Interviewer: The target is a FAS1-like dehydratase domain-containing protein from Rhodococcus.

Target sequence: MRSVIGTEFASSTSFPVAESDIRRWAMAVHYPEPPPARYWDTSDGHTLTAPPDFNPFAWMTTAGPDPQPGIYDPDKNFKKLGVEGAGLTRQVNGGIEVEYGVPIRAGDVVHSSSNISALTEREGKLGLMLFTTTETIWTNQDGDEVRRTKMTIIRY

Starting minibinder: HEKEKSKGKSKKFLKKALEYLRNLEKTTKDPKTKKLAQSAIKNLENLQNQGFFYSDTQMRSQVAEALSKLFYYDDKLFSSFFSYLKNN

Predicted structure:
Amino acid sequence: MRSVIGTEFASSTSFPVAESDIRRWAMAVHYPEPPPARYWDTSDGHTLTAPPDFNPFAWMTTAGPDPQPGIYDPDKNFKKLGVEGAGLTRQVNGGIEVEYGVPIRAGDVVHSSSNISALTEREGKLGLMLFTTTETIWTNQDGDEVRRTKMTIIRY
Amino acid sequence: HEKEKSKGKSKKFLKKALEYLRNLEKTTKDPKTKKLAQSAIKNLENLQNQGFFYSDTQMRSQVAEALSKLFYYDDKLFSSFFSYLKNN
């Protein structure tokens, strides 16, 4: 199980970020306030910058024009690494840490790489508890880091 | 100060998004819209119950993410949702 730490289990590449995706995201995350007017600045030489928490992969989770509800498999990441999962069916969120790098701009292509960065097992009153930390690193087309996210999930 | 006010607004945004989606799930005649609405409702209910560790901006981004499949599937629902928010 710990032999998989640091091994990439998933990668993705976004489509070039569309201005309309940035604008729609800005409308959602600023509600009920109007988003800053800069999102509609069309002056020459202006390149639209996404909000810090913009996710260029949000609509790509269902590749293609016919999105489907996701099917959750908590052992999916272990299976991608060729190891047997723990078989634990219950899950709660254990926290998130985000480091922001260069901003995402319209036209950027974002590459995502995910690895398991930590595994901890504990025996509790409810049985085995598995703490899994996933690290996801986003880089743009120039190789610059745009975001680094660690997410911890507790399974039992 | 501003974090406190924003946190209240993100919880209100999540609550209104749930109201919209529950009505959409009940009233839509399109089976795909119904299934996507059901999935979004489940994600937002989980966020409401287990999202206490998210900051306000992360919470708002999670709401946007939960809605994204529905709005990608039918972009008229994007306008419908924000019209609902404006009038309610």

Designer: All structures and binding effects here are inferred by computation, not observed.

Interviewer: Categorise S61A with A64V: affinity-enhancing, affinity-reducing or affinity-neutral?

Designer: Affinity-enhancing, by prediction, so this becomes the current lead. Both sit in the binder's third helix. Ala64 reaches only the target's Trp25, whereas Val64 also meets Ala28, Val29 and Trp59. Ala61 settles against Trp25, which serine only grazes. Better hydrophobic packing may explain the gain, but neither mutation can take sole credit.

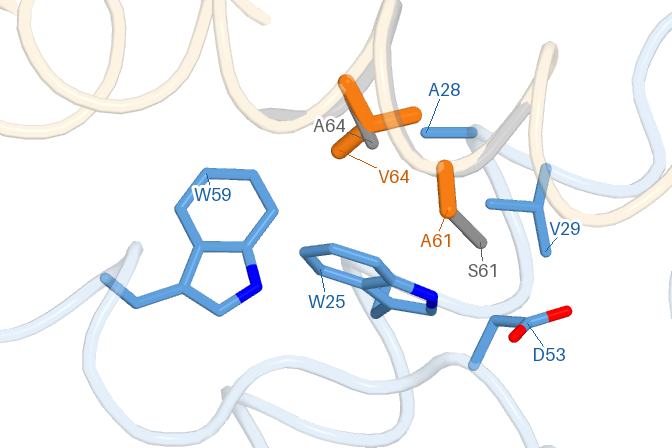
A64V and S61A near target Trp25, Val29 and Trp59, with old side chains gray, new ones orange and target residues blue. These views use one predicted model apiece and draw its polar contacts as dashes; a bond that most other predictions lack is treated as absent in the text.

Interviewer: Where does K69L land relative to the current lead?

Designer: On par in predicted affinity, so it is not kept. In the third helix, leucine retains lysine's contact with target Pro67 but gives up a hydrogen bond to the Gln68 backbone, which seems dispensable.

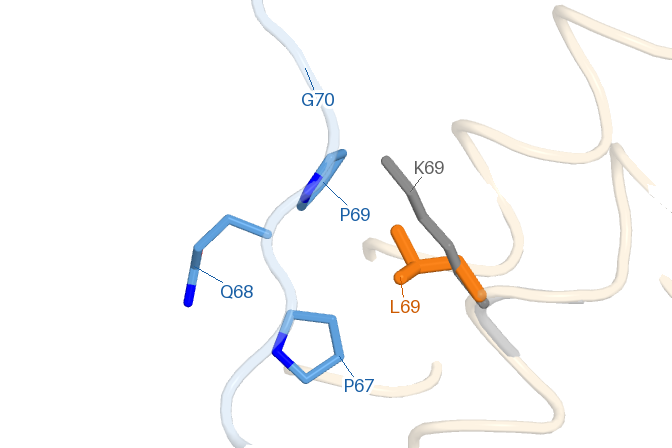
K69L beside target Pro67 and Gln68.

Interviewer: Weaker or stronger: the binder with K35R and Y72R?

Designer: Neither, as modelled, and the current lead stays. Position 35, in the second helix, only brushes target Pro69 either way. In the third, Tyr72 lies against target Trp59, Thr61, Pro65 and Pro67. Arginine keeps Trp59 and hydrogen-bonds to the Met60 backbone, perhaps offsetting the lost packing.

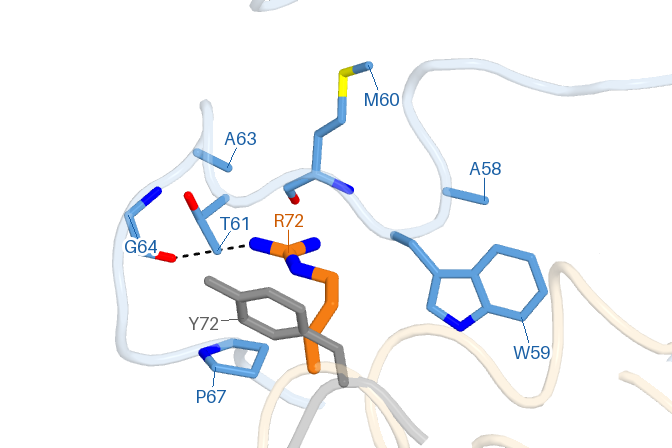
Y72R near target Trp59, Met60 and Pro67.

Interviewer: Does D75N make the binder less sticky toward the target?

Designer: No, it is predicted to be about equally sticky, and is not adopted. Removing this charge from the fourth helix breaks a salt bridge with target Arg24. Elsewhere, binder Lys16 gains contact with target Tyr31 while binder Leu85 loses its backbone bond there. The salt bridge appears to contribute little.

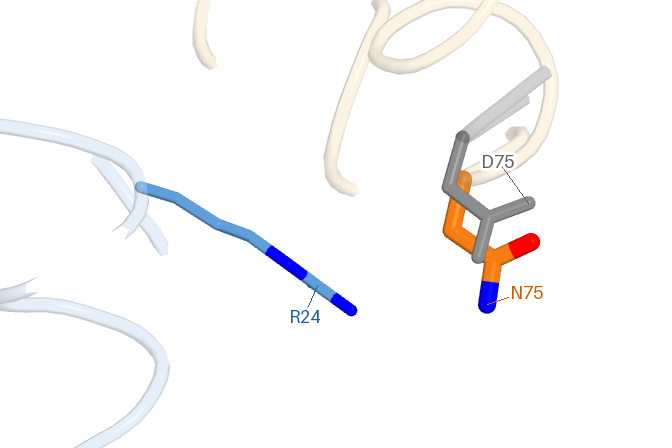
D75N opposite target Arg24.

Interviewer: How would you categorise A61I with L85E?

Designer: Affinity-reducing in the prediction, so both are dropped. Ile61 keeps target Trp25 and also reaches Asp53, but binder Thr57 loses its hydrogen bond to that aspartate. In the fourth helix, Glu85 still touches target Tyr31, without leucine's backbone hydrogen bond. Either crowding at 61 or a charge beside the aromatic ring could be responsible.

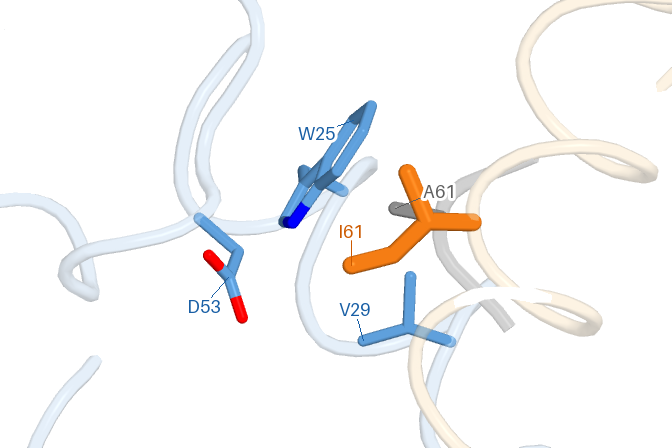
A61I among target Trp25, Val29 and Asp53.

Interviewer: Where does the variant with Q50N and V64A land?

Designer: Below the current lead in predicted affinity. In the second helix, the shorter Asn50 keeps a backbone bond to target Asn93 but loses glutamine's contacts with Gln91 and Val92. Ala64 retreats to Trp25 alone. Both mutations shorten a side chain's reach, and either might account for the decline.

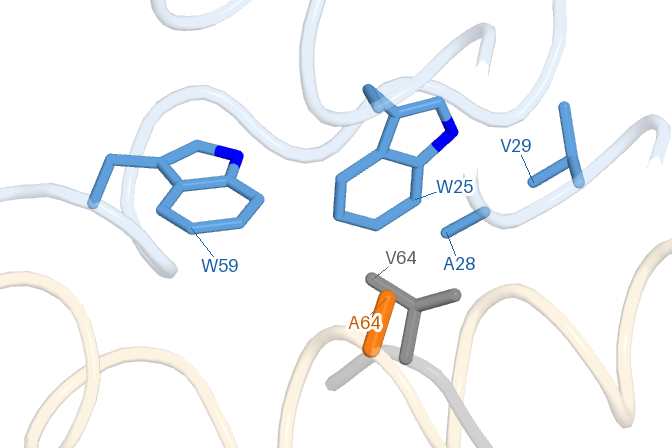
V64A facing target Trp25, Ala28, Val29 and Trp59.

Interviewer: Weaker or stronger with Y54R?

Designer: Weaker, the prediction says, so tyrosine stays. Both residues touch target Ile96 from the loop after the second helix, but with arginine, binder Gln50 loses target Val92. A flat ring probably suits this nonpolar spot better than a flexible, charged chain.

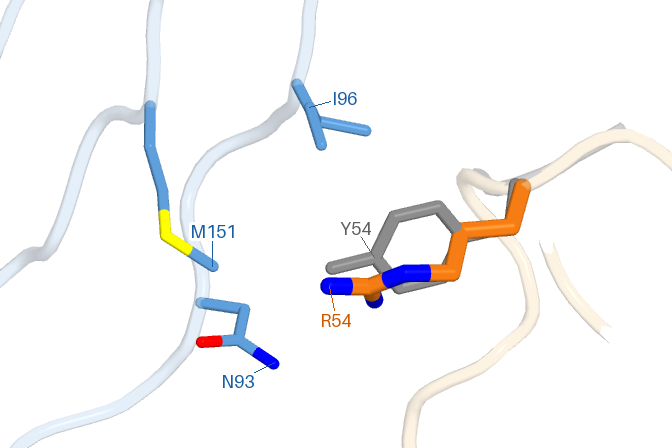
Y54R near target Asn93, Ile96 and Met151.

Interviewer: Does S68F make the binder less sticky?

Designer: No, it is computed to be stickier, and becomes the current lead. In the third helix, Ser68 touches target Ala58 and Trp59 and hydrogen-bonds to the Ala58 backbone. Phenylalanine trades that bond for packing against Arg24, Trp25 and Trp59. Binder residues 32, 61 and 64 give up some contact, but burying a ring among those large side chains apparently outweighs this.

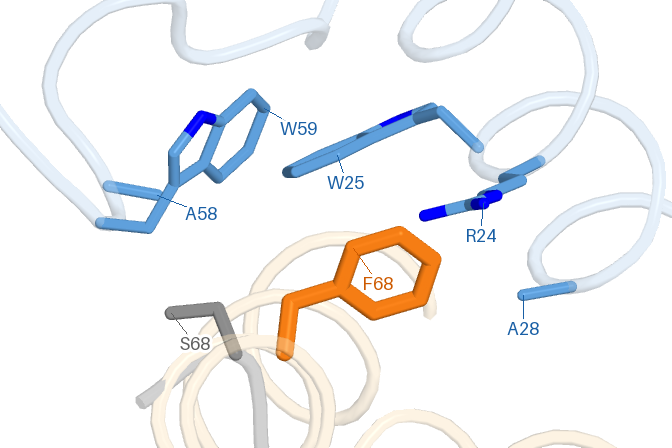
S68F among target Arg24, Trp25, Ala58 and Trp59.

Interviewer: Which category fits L36Y with Y72R?

Designer: Affinity-reducing, as modelled, so neither is kept. In the second helix, Tyr36 reaches target Pro69 and the Pro67 backbone, where leucine has no lasting contact. Arg72 keeps Trp59 and adds Pro67 and a bond to the Gly64 backbone, but loses the bond tyrosine now makes to Asp21. The contacts do not clearly explain the decline, and Y72R is tolerated in the earlier pairing.

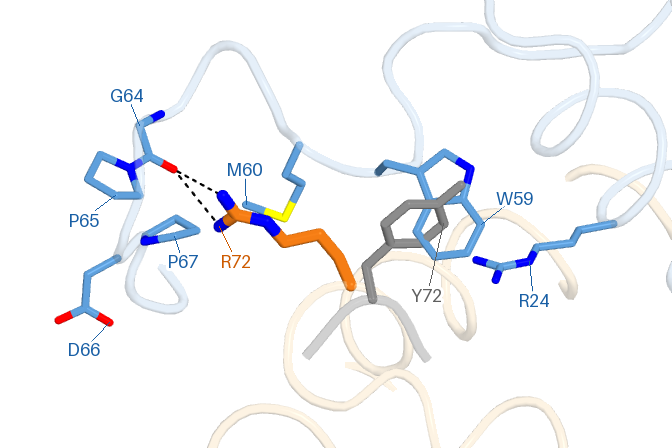
Y72R near target Trp59, Gly64 and Pro67.

Interviewer: Where does F71W with Y84F land?

Designer: Above the current lead in predicted affinity, so it takes over. In the third helix, the larger Trp71 reaches target Ala28, which phenylalanine does not steadily touch. Position 84, in the fourth, has no lasting target contact either way. Binder Phe68 also gains target Asp21, and binder Lys69 gains Trp59. The indole's reach is a plausible cause, though an indirect effect of Y84F remains possible.

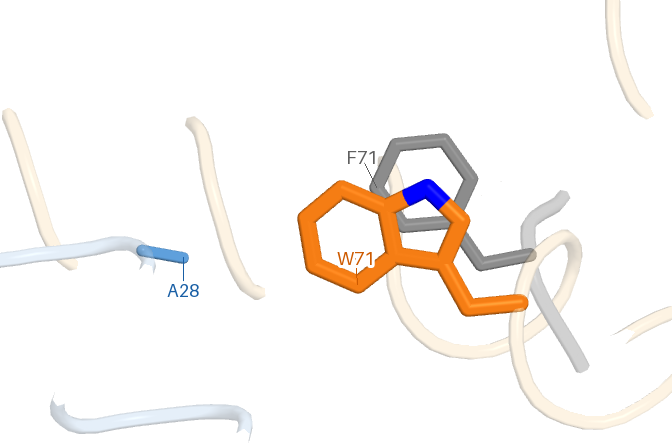
F71W beside target Ala28.

Interviewer: Weaker or stronger with F82Y?

Designer: Weaker by prediction, so phenylalanine remains. This fourth-helix ring rests on target Met27, Ala28 and Tyr31. Tyrosine keeps all that and adds hydrogen bonds to the Met27 and Ala28 backbones. The contacts alone do not explain the loss; perhaps burying the hydroxyl costs more than those bonds repay.

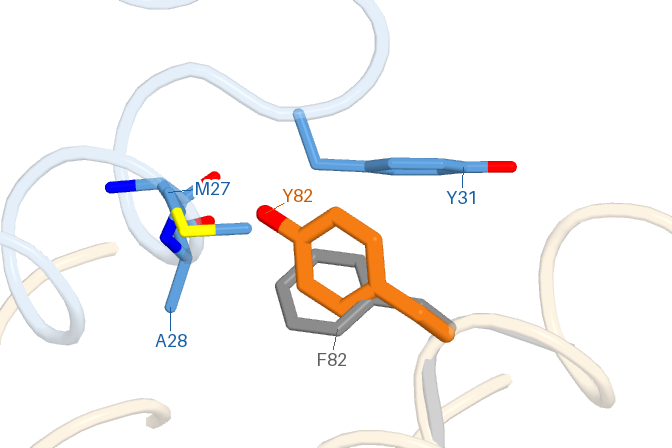
F82Y against target Met27, Ala28 and Tyr31.

Interviewer: Is the binder less sticky with K32I and Y72K?

Designer: No, predicted stickiness is about the same, and the current lead stands. Position 32, in the second helix, makes no steady target contact with either residue. Lys72 keeps target Trp59 and adds a salt bridge to Asp21, while binder Phe13 and Leu85 lose contacts with target Tyr31. These changes may cancel out.

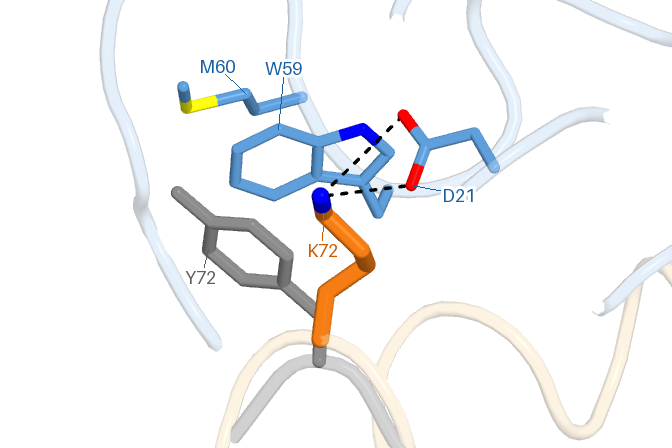
Y72K near target Asp21 and Trp59.

Interviewer: How do you categorise F13I with F53L?

Designer: Affinity-reducing in the model, so both are set aside. In the first helix, Ile13 only skims target Tyr31, where phenylalanine sits firmly. In the loop, Leu53 keeps target Asn93 but loses Gly95 and Ile96. Smaller aliphatic chains seem to cover less than the rings, though the two effects cannot be separated.

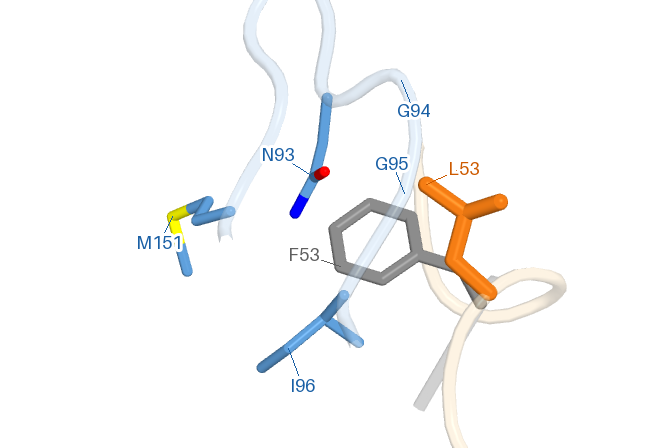
F53L beside target Asn93, Gly95 and Ile96.

Interviewer: Where does F68D land?

Designer: Far below the current lead in predicted affinity. Phe68 lies against target Asp21, Arg24, Trp25 and Ala58, and aspartate retains only Ala58. Binder Lys69 also loses Trp59, and binder Asp75 its salt bridge. The mutation probably leaves a gap and puts a charge where the target favors a ring.

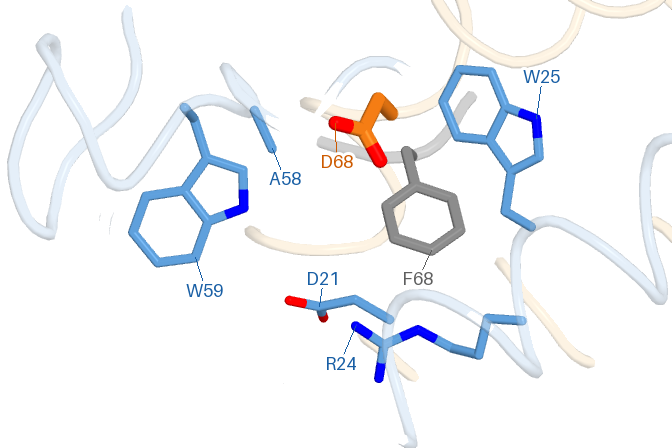
F68D among target Asp21, Arg24, Trp25 and Ala58.

Interviewer: Weaker or stronger with F82H and K86N?

Designer: Weaker, as computed, so neither goes forward. His82 keeps target Ala28 but loses Met27 and Tyr31. Further along the helix, Asn86 retains lysine's backbone bond to Tyr31 and adds another hydrogen bond to it. As with F82Y, polarity at 82 looks unfavorable, though K86N may contribute.

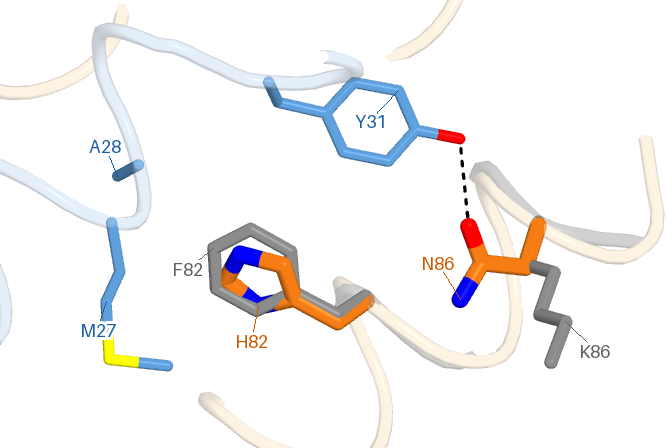
F82H and K86N near target Met27, Ala28 and Tyr31.

Interviewer: Does V64I make the binder less sticky?

Designer: Yes, far less sticky by prediction, so valine stays. Isoleucine touches the same target residues, Trp25, Ala28 and Val29, yet binder Phe53 loses Ile96 and binder Lys69 loses Trp59. The extra carbon may overfill a snug site and shift the binder.

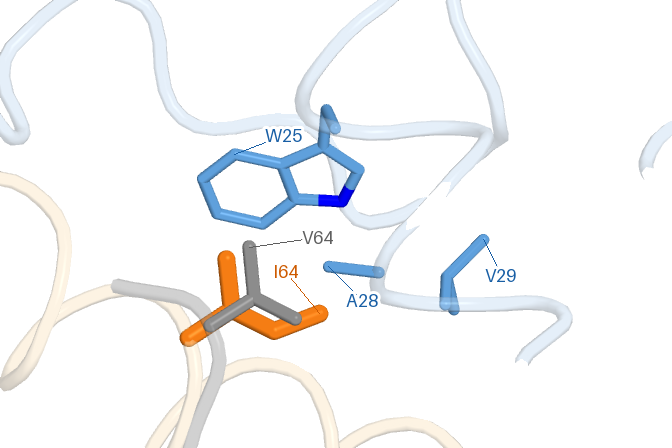
V64I against target Trp25, Ala28 and Val29.

Interviewer: Which design comes out best overall?

Designer: The one carrying S61A, A64V, S68F, F71W and Y84F. It is predicted to bind far better than the start, with a confidently modelled interface.

Final sequence: HEKEKSKGKSKKFLKKALEYLRNLEKTTKDPKTKKLAQSAIKNLENLQNQGFFYSDTQMRAQVVEALFKLWYYDDKLFSSFFSFLKNN

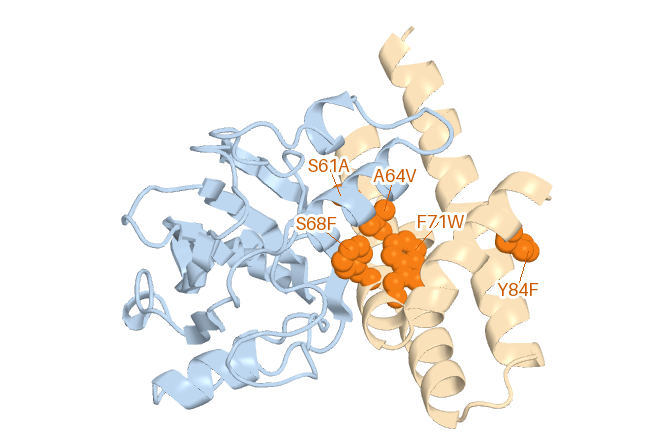
The final complex, with the target pale blue, the binder pale orange and side chains that differ from the start as orange spheres.

Interviewer: What does this target want from a binder?

Designer: The predictions favor well-fitted nonpolar side chains against the target helix bearing Trp25, Ala28 and Val29. On the binder, that means valine at 64, phenylalanine at 68 and phenylalanine at 82. Alanine at 61 and tryptophan at 71 are also favored, though each arrives with a partner mutation.

At the edges, they support keeping Gln50, Phe53 and Tyr54 against the target strand around Asn93 and Ile96, and Phe13 and Leu85 against target Tyr31. Only Tyr54 among these is tested alone. Binder positions 69 and 75, and possibly 72, are more forgiving.

The predictions disfavor extra bulk at 64, aspartate at 68, arginine at 54 and polar rings at 82. Added hydrogen bonds or salt bridges do not by themselves improve predicted binding here; close nonpolar fit appears to matter more.